Reshaping an antibody Fv against an XkdN-like protein

The target was an XkdN-like protein from Bacillaceae. The site modelled under the antibody Fv combined hydrophobic and polar helix surfaces, neighbouring strands and an acidic loop near the C-terminus.

Target sequence: MANTSQDVLSAFLTAEIKVEKPVSIPRLGVELIVKALDGKTIGKINEQSTHYVVRGSKREPQLDEQKFGGLLIASACTNISFGDPQMLERYSASDAGDCVQKALLAGEMAKLTKEIMKISGFEDFNDQIEEAKN

Starting Fv: VH: QVQLVQSGAEVKKPGSSVKVSCKASGGTFTNYSIHWVRQAPGQGLEWIGRIDFGDGETNYNQKFKGRATITADKSTSTAYMELSSLRSEDTAVYYCAREFSLIPGLLLYWGQGTLVTVSS VL: QIQLTQSPSSLSASVGDRVTITCSASSSVNYIYWYQQKPGKAPKAWIYYTTILMSGVPSRFSGSGSGTDYTLTISSLQPEDFATYYCQQYYNKLVTFGGGTKVEIK

Predicted complex (target, then binder):
């Protein structure tokens, strides 16, 4: 592919503004639509998902796996708001991320997270190889 | 809170075997991978292998095939790494690490390390 | 199996210096992870997916790169940053670490 300034400009000018993908949740009989997230957004989710643990005499940050997944999915999902008052009440949830954790199964969260990271450009081109293994 | 606690330090003779344990606790994901990484004194990190708690699949650094055996007991949430035919070059701190369930290959949670000393 | 070559193997720098560490892969990968390790401690995940900082990692750290060539940069070195840094790749369930770059006080 030739990388002239005009070729690069044309690619940016014709790029899709919105990158979204449906993800099936068979248990609920629906598809959740997820959008790409940028590194800044994921960085904020990373910070929000961190708690501190005591190791010896120091307090050290530790990423909360469930909270990360919950906030990531809540931020990326476009066809339902997990922060909707009806959703929060139904699942006795304190916020959208907590609602995701209570509304979805661990396997569903793992599936959604994988697809969100993939569409966001962070997962490698080897996804098909990893899926084919076992 | 995910925590990994390893068995205590070992002193071994050349030619013998060592088996290090790593008990995982905390977290809500039940299908995760435990990796084993060692570090000889003054040296870098060296990946030994991994085991998937979901299906028992193992993968090894080619350097350790035939000497390293990684197993898991799902009922106790404990992974084991056994290294046979020990040599003085196997003197190292042996770490277990659990990858972040949502980001493949990221070794997010680490045990405290187990010093294995191989001497005559 | 992919090999990772880090450069330099060690460096000596002063507080306030800009430090750049490189990681070269023997074949193309989509991303690299970085770890920080201090003496006597287990490594800590530092940067994942090439550019994303773990929580608690100061903004003076950044990661970049693509294909076979990746970098970790510290824009203004601080006393707590003296450590050894490792790059890591993950491909087909296999992990490879770089040889490490020790950052020492000058």
């Amino acid at each position: 592919m030739a990388n002239t300034s005009q070729d690069v400009l044309s690619a940016f000018l014709t790029a899709e503004i919105k990158v979204e993908k449906p993800v099936s949740i068979p248990r609920l009989g629906v598809e959740l639509i997820v959008k790409a997230l940028d590194g800044k957004t994921i960085g904020k989710i990373n910070e929000q998902s961190t708690h501190y643990v005591v190791r010896g005499s120091k307090r050290e940050p530790q990423l909360d796996e469930q909270k990360f997944g919950g906030l990531l999915i809540a931020s990326a999902c476009t066809n339902i708001s997990f922060g909707d008052p009806q959703m929060l009440e139904r699942y006795s949830a304190s916020d959208a991320g907590d609602c995701v954790q209570k509304a979805l199964l661990a396997g569903e969260m793992a599936k959604l997270t994988k697809e969100i990271m993939k569409i966001s450009g962070f997962e490698d081109f080897n996804d098909q190889i990893e899926e084919a293994k076992n | 809170q995910v925590q990994l606690v390893q068995s205590g330090a070992e002193v071994k003779k050349p030619g013998s075997s060592v088996k290090v344990s790593c008990k995982a606790s905390g977290g809500t994901f039940t299908n995760y991978s435990i990796h084993w990484v060692r570090q000889a004194p003054g040296q870098g990190l060296e990946w030994i292998g991994r085991i998937d708690f979901g299906d028992g699949e193992t993968n090894y650094n080619q350097k350790f095939k035939g000497r390293a055996t990684i197993t898991a007991d799902k009922s106790t949430s404990t992974a084991y790494m056994e290294l046979s035919s020990l040599r003085s070059e196997d003197t190292a701190v042996y770490y277990c690490a659990r990858e972040f369930s949502l980001i493949p290959g990221l070794l997010l949670y680490w045990g405290q390390g187990t010093l294995v000393t191989v001497s005559s | 199996q992919i090999q990772l070559t880090q450069s330099p193997s060690s460096l000596s720098a002063s507080v306030g210096d800009r430090v750049t560490i490189t990681c070269s892969a023997s074949s193309s990968v989509n991303y690299i992870y970085w770890y920080q390790q201090k003496p006597g401690k287990a490594p800590k995940a530092w940067i994942y997916y090439t550019t994303i900082l773990m929580s608690g990692v100061p903004s003076r750290f950044s990661g970049s790169g693509s294909g076979t060539d990746y970098t970790l940069t510290i824009s203004s070195l601080q006393p707590e940053d003296f450590a050894t840094y490792y790059c890591q790749q993950y491909y087909n369930k296999l992990v490879t670490f770089g040889g490490g770059t020790k950052v020492e006080i000058k």

Numbering is sequential along each chain, not an antibody scheme. Every structure and every effect on binding was computed, not measured. Each trial was compared with the parent, meaning the best design up to that point.

1. Heavy-chain Asn59→Asp was paired with heavy-chain Ser101→Thr. Asn59 in CDR-H2 had no stable target contact, while Ser101 in CDR-H3 hydrogen-bonded to target Glu65 through backbone and side chain. Computed binding stayed about level, and the parent was kept. Thr101 reproduced those bonds, presumably because it also carries a small hydroxyl-bearing side chain, and Asp59 stayed unengaged. Light-chain Lys44 lost its salt bridge to target Glu60 at no evident cost.

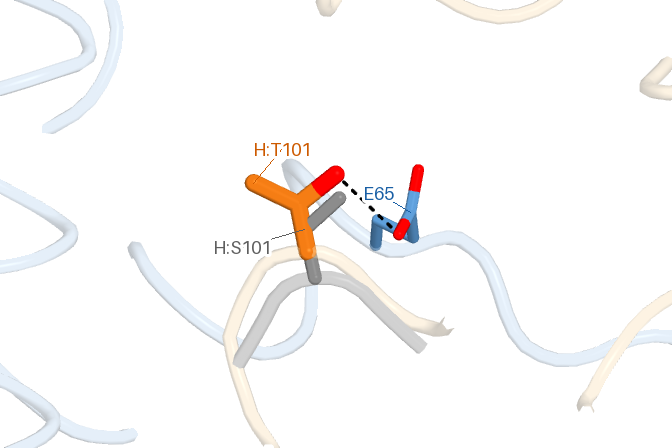
Heavy-chain Ser101→Thr beside target Glu65, with the old side chain gray, the new one orange and the target blue. Dashes in these pictures mark polar contacts in a single prediction; the discussion ignores those that don't recur across predictions.

2. Heavy-chain Glu57→Lys and Phe100→Arg replaced a salt-bridge partner of target Lys133 and a CDR-H3 ring lying against target Leu63, Glu65 and Phe68. The pair was predicted to weaken binding and was dropped. Lys57 found no partner. Arg100 kept target Leu63 and hydrogen-bonded to target Asn46, but left Phe68. Either the broken salt bridge or the charge introduced at a hydrophobic patch could have been responsible.

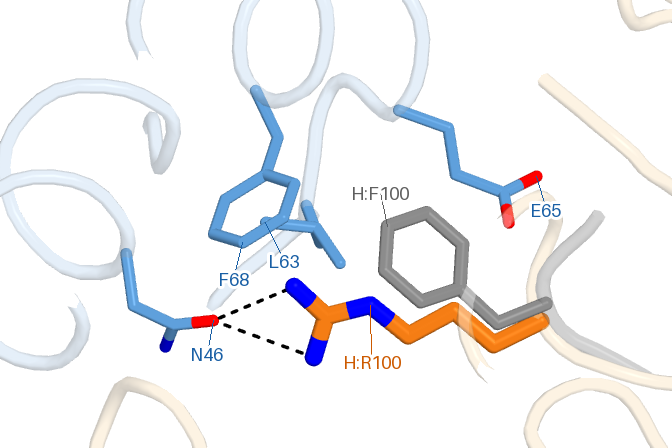
Heavy-chain Phe100→Arg with target Asn46, Leu63, Glu65 and Phe68.

3. This trial combined heavy-chain Pro104→Ile and Tyr109→Phe with light-chain Val29→Asn and Asn30→Glu. Tyr109 had touched target Gln62 and hydrogen-bonded to the target Leu63 backbone, Asn30 had rested on target Phe125, and the others had no lasting contact. The predicted effect was negative, so the parent stayed. The variant could not be placed reliably, leaving no contacts to interpret, though Glu30 may have been repelled by the target's acidic loop.

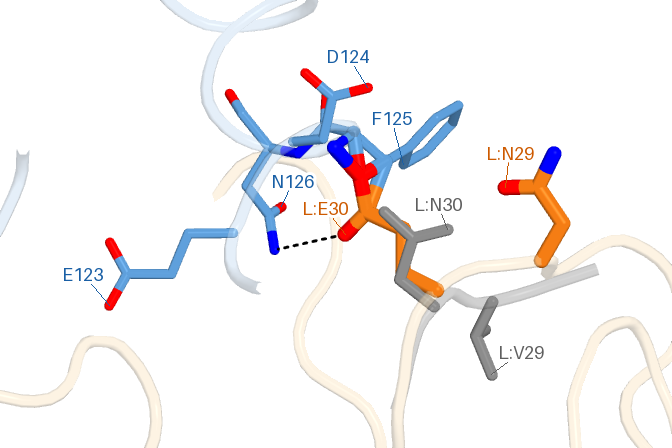
Light-chain Asn30→Glu and Val29→Asn with target Glu123, Asp124, Phe125 and Asn126.

4. Heavy-chain Leu102→Asn and Ile103→Leu came with light-chain Ile52→Asn and Asn92→Ile. Leu102 had contacted target Ala110 and Thr113, Ile103 target Met117, and Ile52 target Ile42 and Phe122; Asn92 had no regular partner. Computed binding went down sharply, and the set was discarded. No dependable pose emerged. Putting polar amides in place of aliphatic side chains plausibly undermined hydrophobic packing.

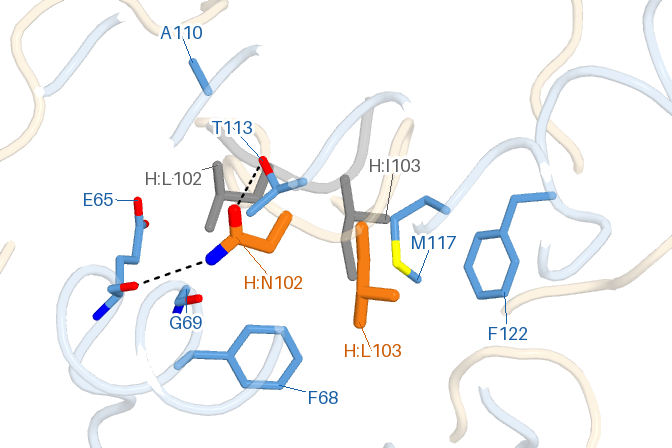
Heavy-chain Leu102→Asn and Ile103→Leu near target Phe68, Ala110, Thr113 and Met117.

5. Heavy-chain Ser101→Ala, at the contact with target Glu65, joined light-chain Tyr31→Leu, Tyr48→Arg and Tyr49→Asp. Tyr31 had lain against target Glu123 and Asp124, hydrogen-bonding to the latter. Framework Tyr48 had grazed target Ile42, Asn46 and Phe68, and Tyr49 had covered target Met117 and Phe122. The predicted effect was strongly negative, and nothing was kept. The binding geometry was uncertain, but exchanging aromatic rings for charges beside nonpolar residues was a likely liability.

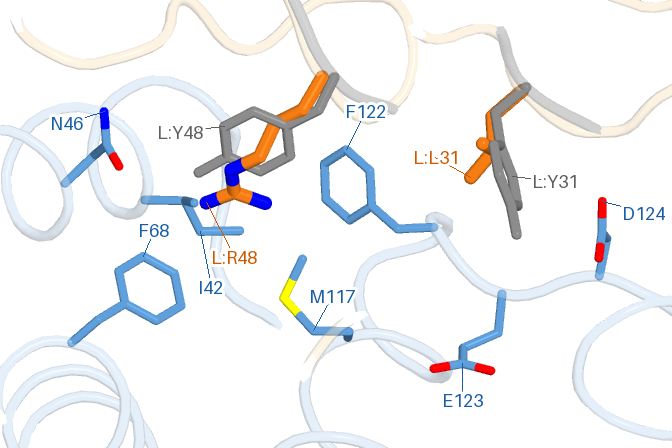
Light-chain Tyr48→Arg and Tyr31→Leu near target Ile42, Asn46, Phe68, Glu123 and Asp124.

6. Heavy-chain Ser101→Phe and Pro104→Phe altered the serine bonded to target Glu65 and a proline without a steady contact. Computed binding went down, leaving the parent in place. Phe101 retained the backbone hydrogen bond and leaned on Glu65 in place of the hydroxyl bond, while Phe104 engaged nothing consistently. The rings may have been too bulky for this loop, although neither was tested alone.

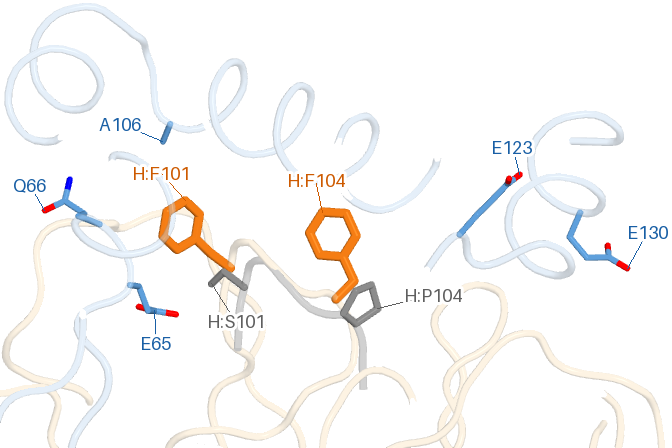
Heavy-chain Ser101→Phe and Pro104→Phe with target Glu65, Gln66, Ala106, Glu123 and Glu130.

7. Heavy-chain Phe100→Asn was tried with light-chain Ile52→Thr, Ser55→Asp and Asn92→Gly. Phe100 had sat on target Leu63, Glu65 and Phe68, and Ile52 on target Ile42 and Phe122. Ser55 in CDR-L2 had hydrogen-bonded to target Asn46 and Thr50, while Asn92 was unengaged. These mutations were predicted to weaken binding greatly and were dropped. Without a trustworthy pose, lost hydrophobic surface and aspartate's inability to donate a side-chain hydrogen bond were only possible explanations.

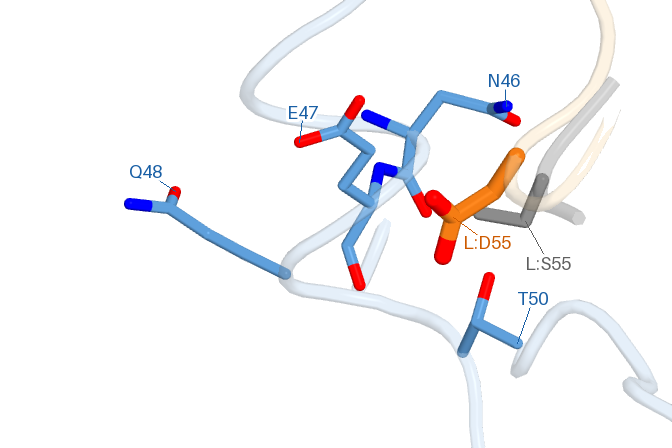
Light-chain Ser55→Asp, overlaid on the parent's pose, with target Asn46, Glu47, Gln48 and Thr50.

8. Heavy-chain Ser101→Ile accompanied light-chain Asn30→Lys, Tyr31→His and Met54→Gln. In that order, the old residues had contacted target Glu65, Phe125, the Glu123–Asp124 pair and Leu63. The predicted effect was negative, and the parent remained. Ile101 kept the backbone bond to target Glu65, Lys30 touched target Asp124 without a salt bridge, and His31 lay on target Phe122. Gln54 only skimmed the surface, and light-chain Leu53 lost its backbone bond to target Asn46. Hydrogen bonds lost without replacement may explain the result.

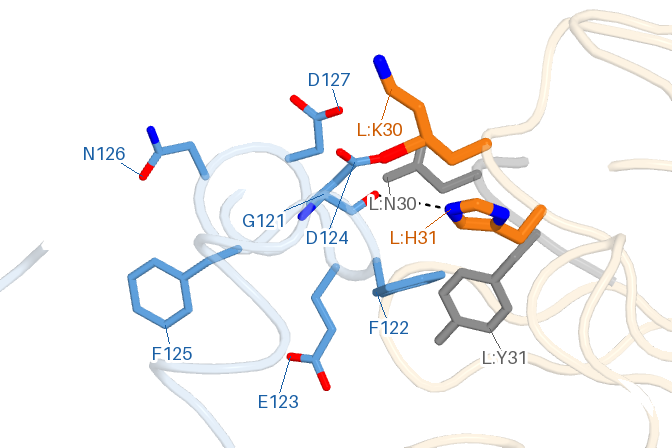
Light-chain Tyr31→His and Asn30→Lys along target Gly121 through Asp127.

9. Heavy-chain Phe29→Tyr changed a CDR-H1 ring touching target Glu65, Gln66 and Ala106, and light-chain Asn30→Lys changed the neighbour of target Phe125. The predicted effect was neutral, and neither was adopted. Tyr29 held on to target Glu65 and Gln66 but not Ala106, while Lys30 lay against target Glu123 and Asp124. Neither gained a polar bond, perhaps explaining the lack of benefit.

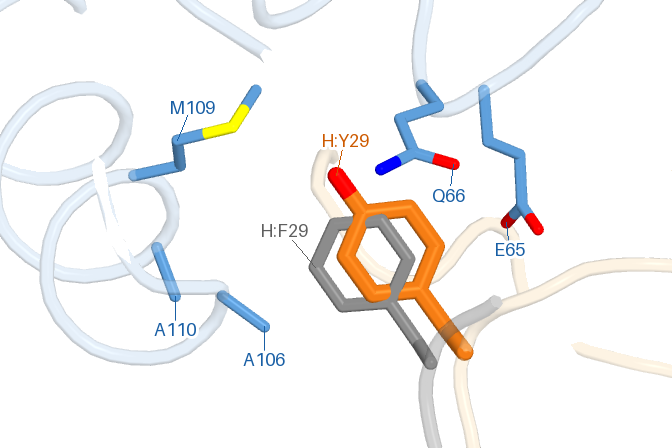
Heavy-chain Phe29→Tyr with target Glu65, Gln66, Ala106, Met109 and Ala110.

10. Heavy-chain Leu102→Trp was paired with light-chain Asn92→Asp. The leucine had rested on target Ala110 and Thr113, whereas the CDR-L3 asparagine had no stable contact. Computed binding went up by a large margin, and this became the parent. Trp102 spread across target Phe68, Gly69, Met109 and Thr113 and hydrogen-bonded to the target Glu65 backbone, although heavy-chain Ile103 and Leu108 lost packing. An indole offers both a broad face and an NH donor, which probably suited the room beside a helical glycine. Asp92 stayed unengaged, but its contribution was not separated.

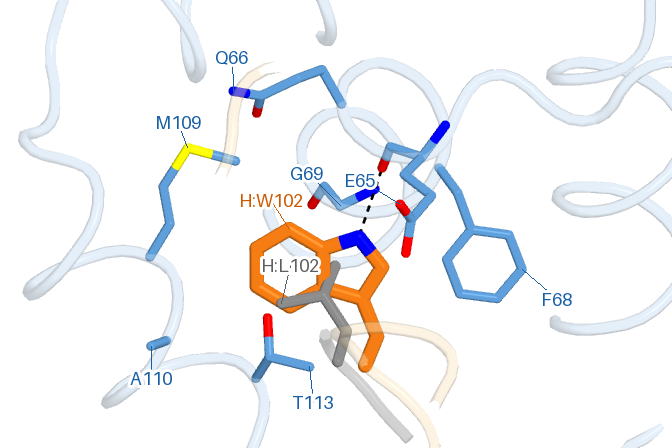
Heavy-chain Leu102→Trp among target Glu65, Phe68, Gly69, Met109, Ala110 and Thr113.

11. Heavy-chain Trp102→Phe replaced that indole between the target helices, and light-chain Met54→Gln replaced a residue now only brushing target Asn46 and Leu63. The pair was predicted to weaken binding, so the parent stood. Phe102 touched target Glu65, Phe68, Gly69 and Thr113 but lacked the hydrogen bond and the reach to Met109. Gln54 remained peripheral. This suggested that tryptophan supplied more than aromaticity.

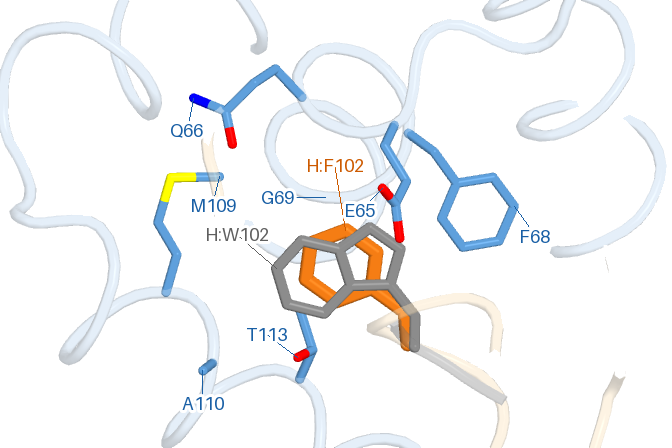
Heavy-chain Trp102→Phe among target Glu65, Phe68, Gly69, Met109 and Thr113.

12. Heavy-chain Ser101→Ile and Pro104→Ser changed the serine hydrogen-bonded to target Glu65 and a proline just reaching target Glu123. The predicted effect was positive, and both were carried forward. Ile101 preserved the backbone bond and packed against Glu65, so the hydroxyl was evidently dispensable here. Ser104 still only grazed Glu123. The contacts resembled those in trial 6 and did not explain the different outcome; loop shape or flexibility may have mattered.

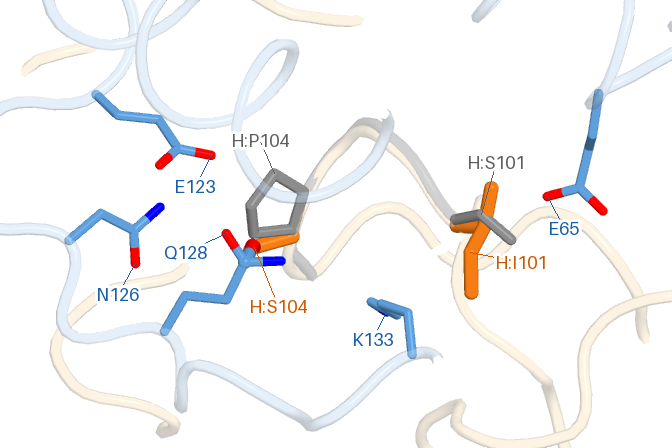
Heavy-chain Ser101→Ile and Pro104→Ser with target Glu65, Glu123, Asn126, Gln128 and Lys133.

13. Heavy-chain Ile103→Val joined light-chain Asn30→Lys, Tyr31→His and Met54→Gln. In the parent, Ile103 and Asn30 lightly touched target Met117 and Asp124 respectively, Tyr31 lay on target Phe122, and Met54 on target Leu63. The set was predicted to strengthen binding and became the parent. Lys30 formed a salt bridge with target Asp124, and His31 kept Phe122 while bonding to the target Gly121 backbone. Heavy-chain Ser104 gained hydrogen bonds to target Glu123; Val103 and Gln54 made only marginal contact. The same light-chain mutations had been in the rejected trial 8, so their value probably depended on the remodelled CDR-H3.

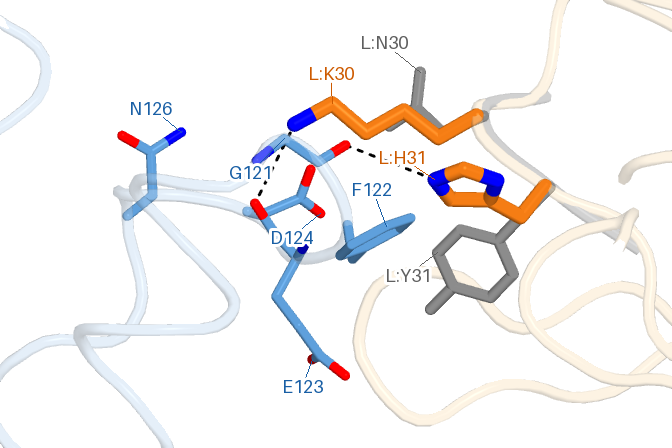
Light-chain Tyr31→His and Asn30→Lys with target Gly121, Phe122, Glu123, Asp124 and Asn126.

14. Light-chain Tyr48→Met and Leu53→Tyr both changed neighbours of target Asn46, which Tyr48 hydrogen-bonded and Leu53 scarcely reached. Computed binding went down steeply, and both were discarded. Met48 merely brushed target Ile42. Tyr53 made a backbone bond to Asn46, but light-chain Ser55 lost a hydrogen bond to that residue, and light-chain His31 lost its bond to target Gly121. The framework tyrosine may have helped seat the light chain, though added bulk at position 53 could also have hurt.

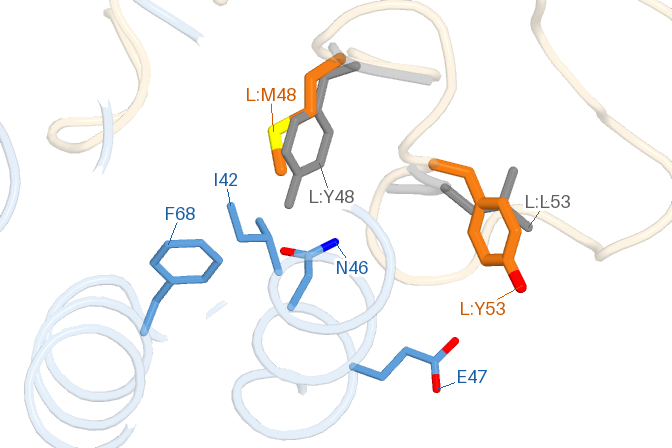
Light-chain Tyr48→Met and Leu53→Tyr with target Ile42, Asn46, Glu47 and Phe68.

15. Heavy-chain Val103→Phe was combined with light-chain His31→Tyr. The valine had skimmed target Met117 and Glu123, and the histidine had engaged target Gly121 and Phe122. The predicted effect was strongly negative, and the parent was retained. Phe103 gained packing against target Phe68 and Met117, and Tyr31 kept Phe122. However, the Gly121 bond disappeared, as did those from heavy-chain Ser104 to target Glu123. The larger rings apparently added packing at the expense of the polar network.

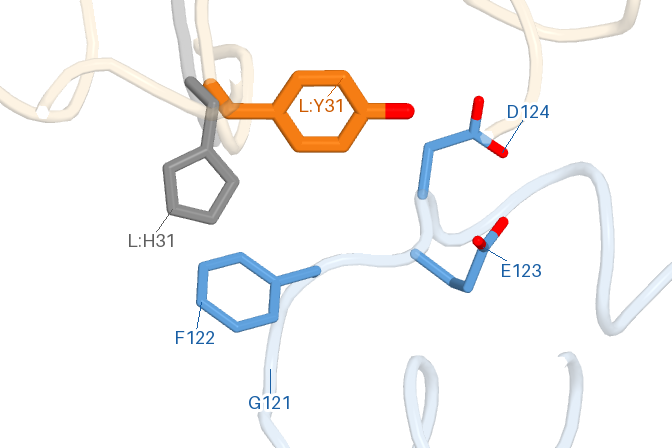
Light-chain His31→Tyr with target Gly121, Phe122, Glu123 and Asp124.

The best design overall came from trial 13, with a confidently modelled interface and far better predicted binding than the start. It carried heavy-chain Ser101→Ile, Leu102→Trp, Ile103→Val and Pro104→Ser, plus light-chain Asn30→Lys, Tyr31→His, Met54→Gln and Asn92→Asp.

Final Fv: VH: QVQLVQSGAEVKKPGSSVKVSCKASGGTFTNYSIHWVRQAPGQGLEWIGRIDFGDGETNYNQKFKGRATITADKSTSTAYMELSSLRSEDTAVYYCAREFIWVSGLLLYWGQGTLVTVSS VL: QIQLTQSPSSLSASVGDRVTITCSASSSVKHIYWYQQKPGKAPKAWIYYTTILQSGVPSRFSGSGSGTDYTLTISSLQPEDFATYYCQQYYDKLVTFGGGTKVEIK

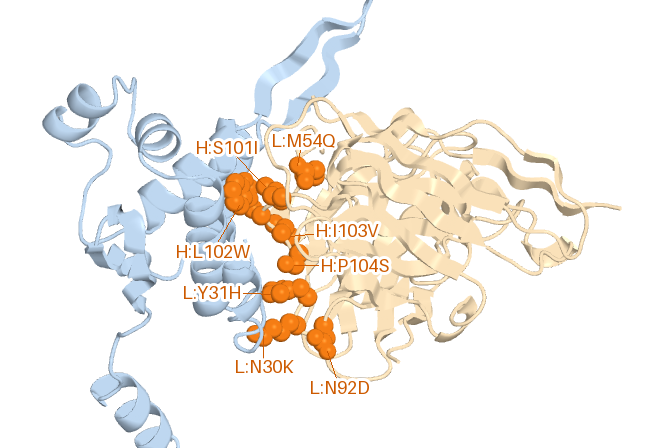
The final complex, with the target pale blue, the binder pale orange and side chains that differ from the start as orange spheres.

On the heavy chain, the predictions favored an aromatic core: Phe100 over target Leu63 and Phe68, and Trp102 between the helices, bonded to the target backbone. Target Glu65 was surrounded by heavy-chain Phe29, Ile101, Tyr109 and a salt-bridging Arg98. Smaller residues, valine and serine, suited heavy-chain positions 103 and 104.

On the light chain, they favored Lys30 and His31 against the target's acidic loop, but only alongside the reshaped CDR-H3. The hydroxyl-bearing Tyr48 and Ser55 held target Asn46, while Tyr49 and Ile52 covered nonpolar surface at target Met117, Phe122 and Ile42.

Because mutations came in groups, the warnings are inferences. The predictions argued against swapping the main hydrophobic contacts for small polar or charged residues, placing an acid beside the acidic loop, and adding bulky rings at heavy-chain positions 101, 103 or 104, especially where extra packing cost hydrogen bonds.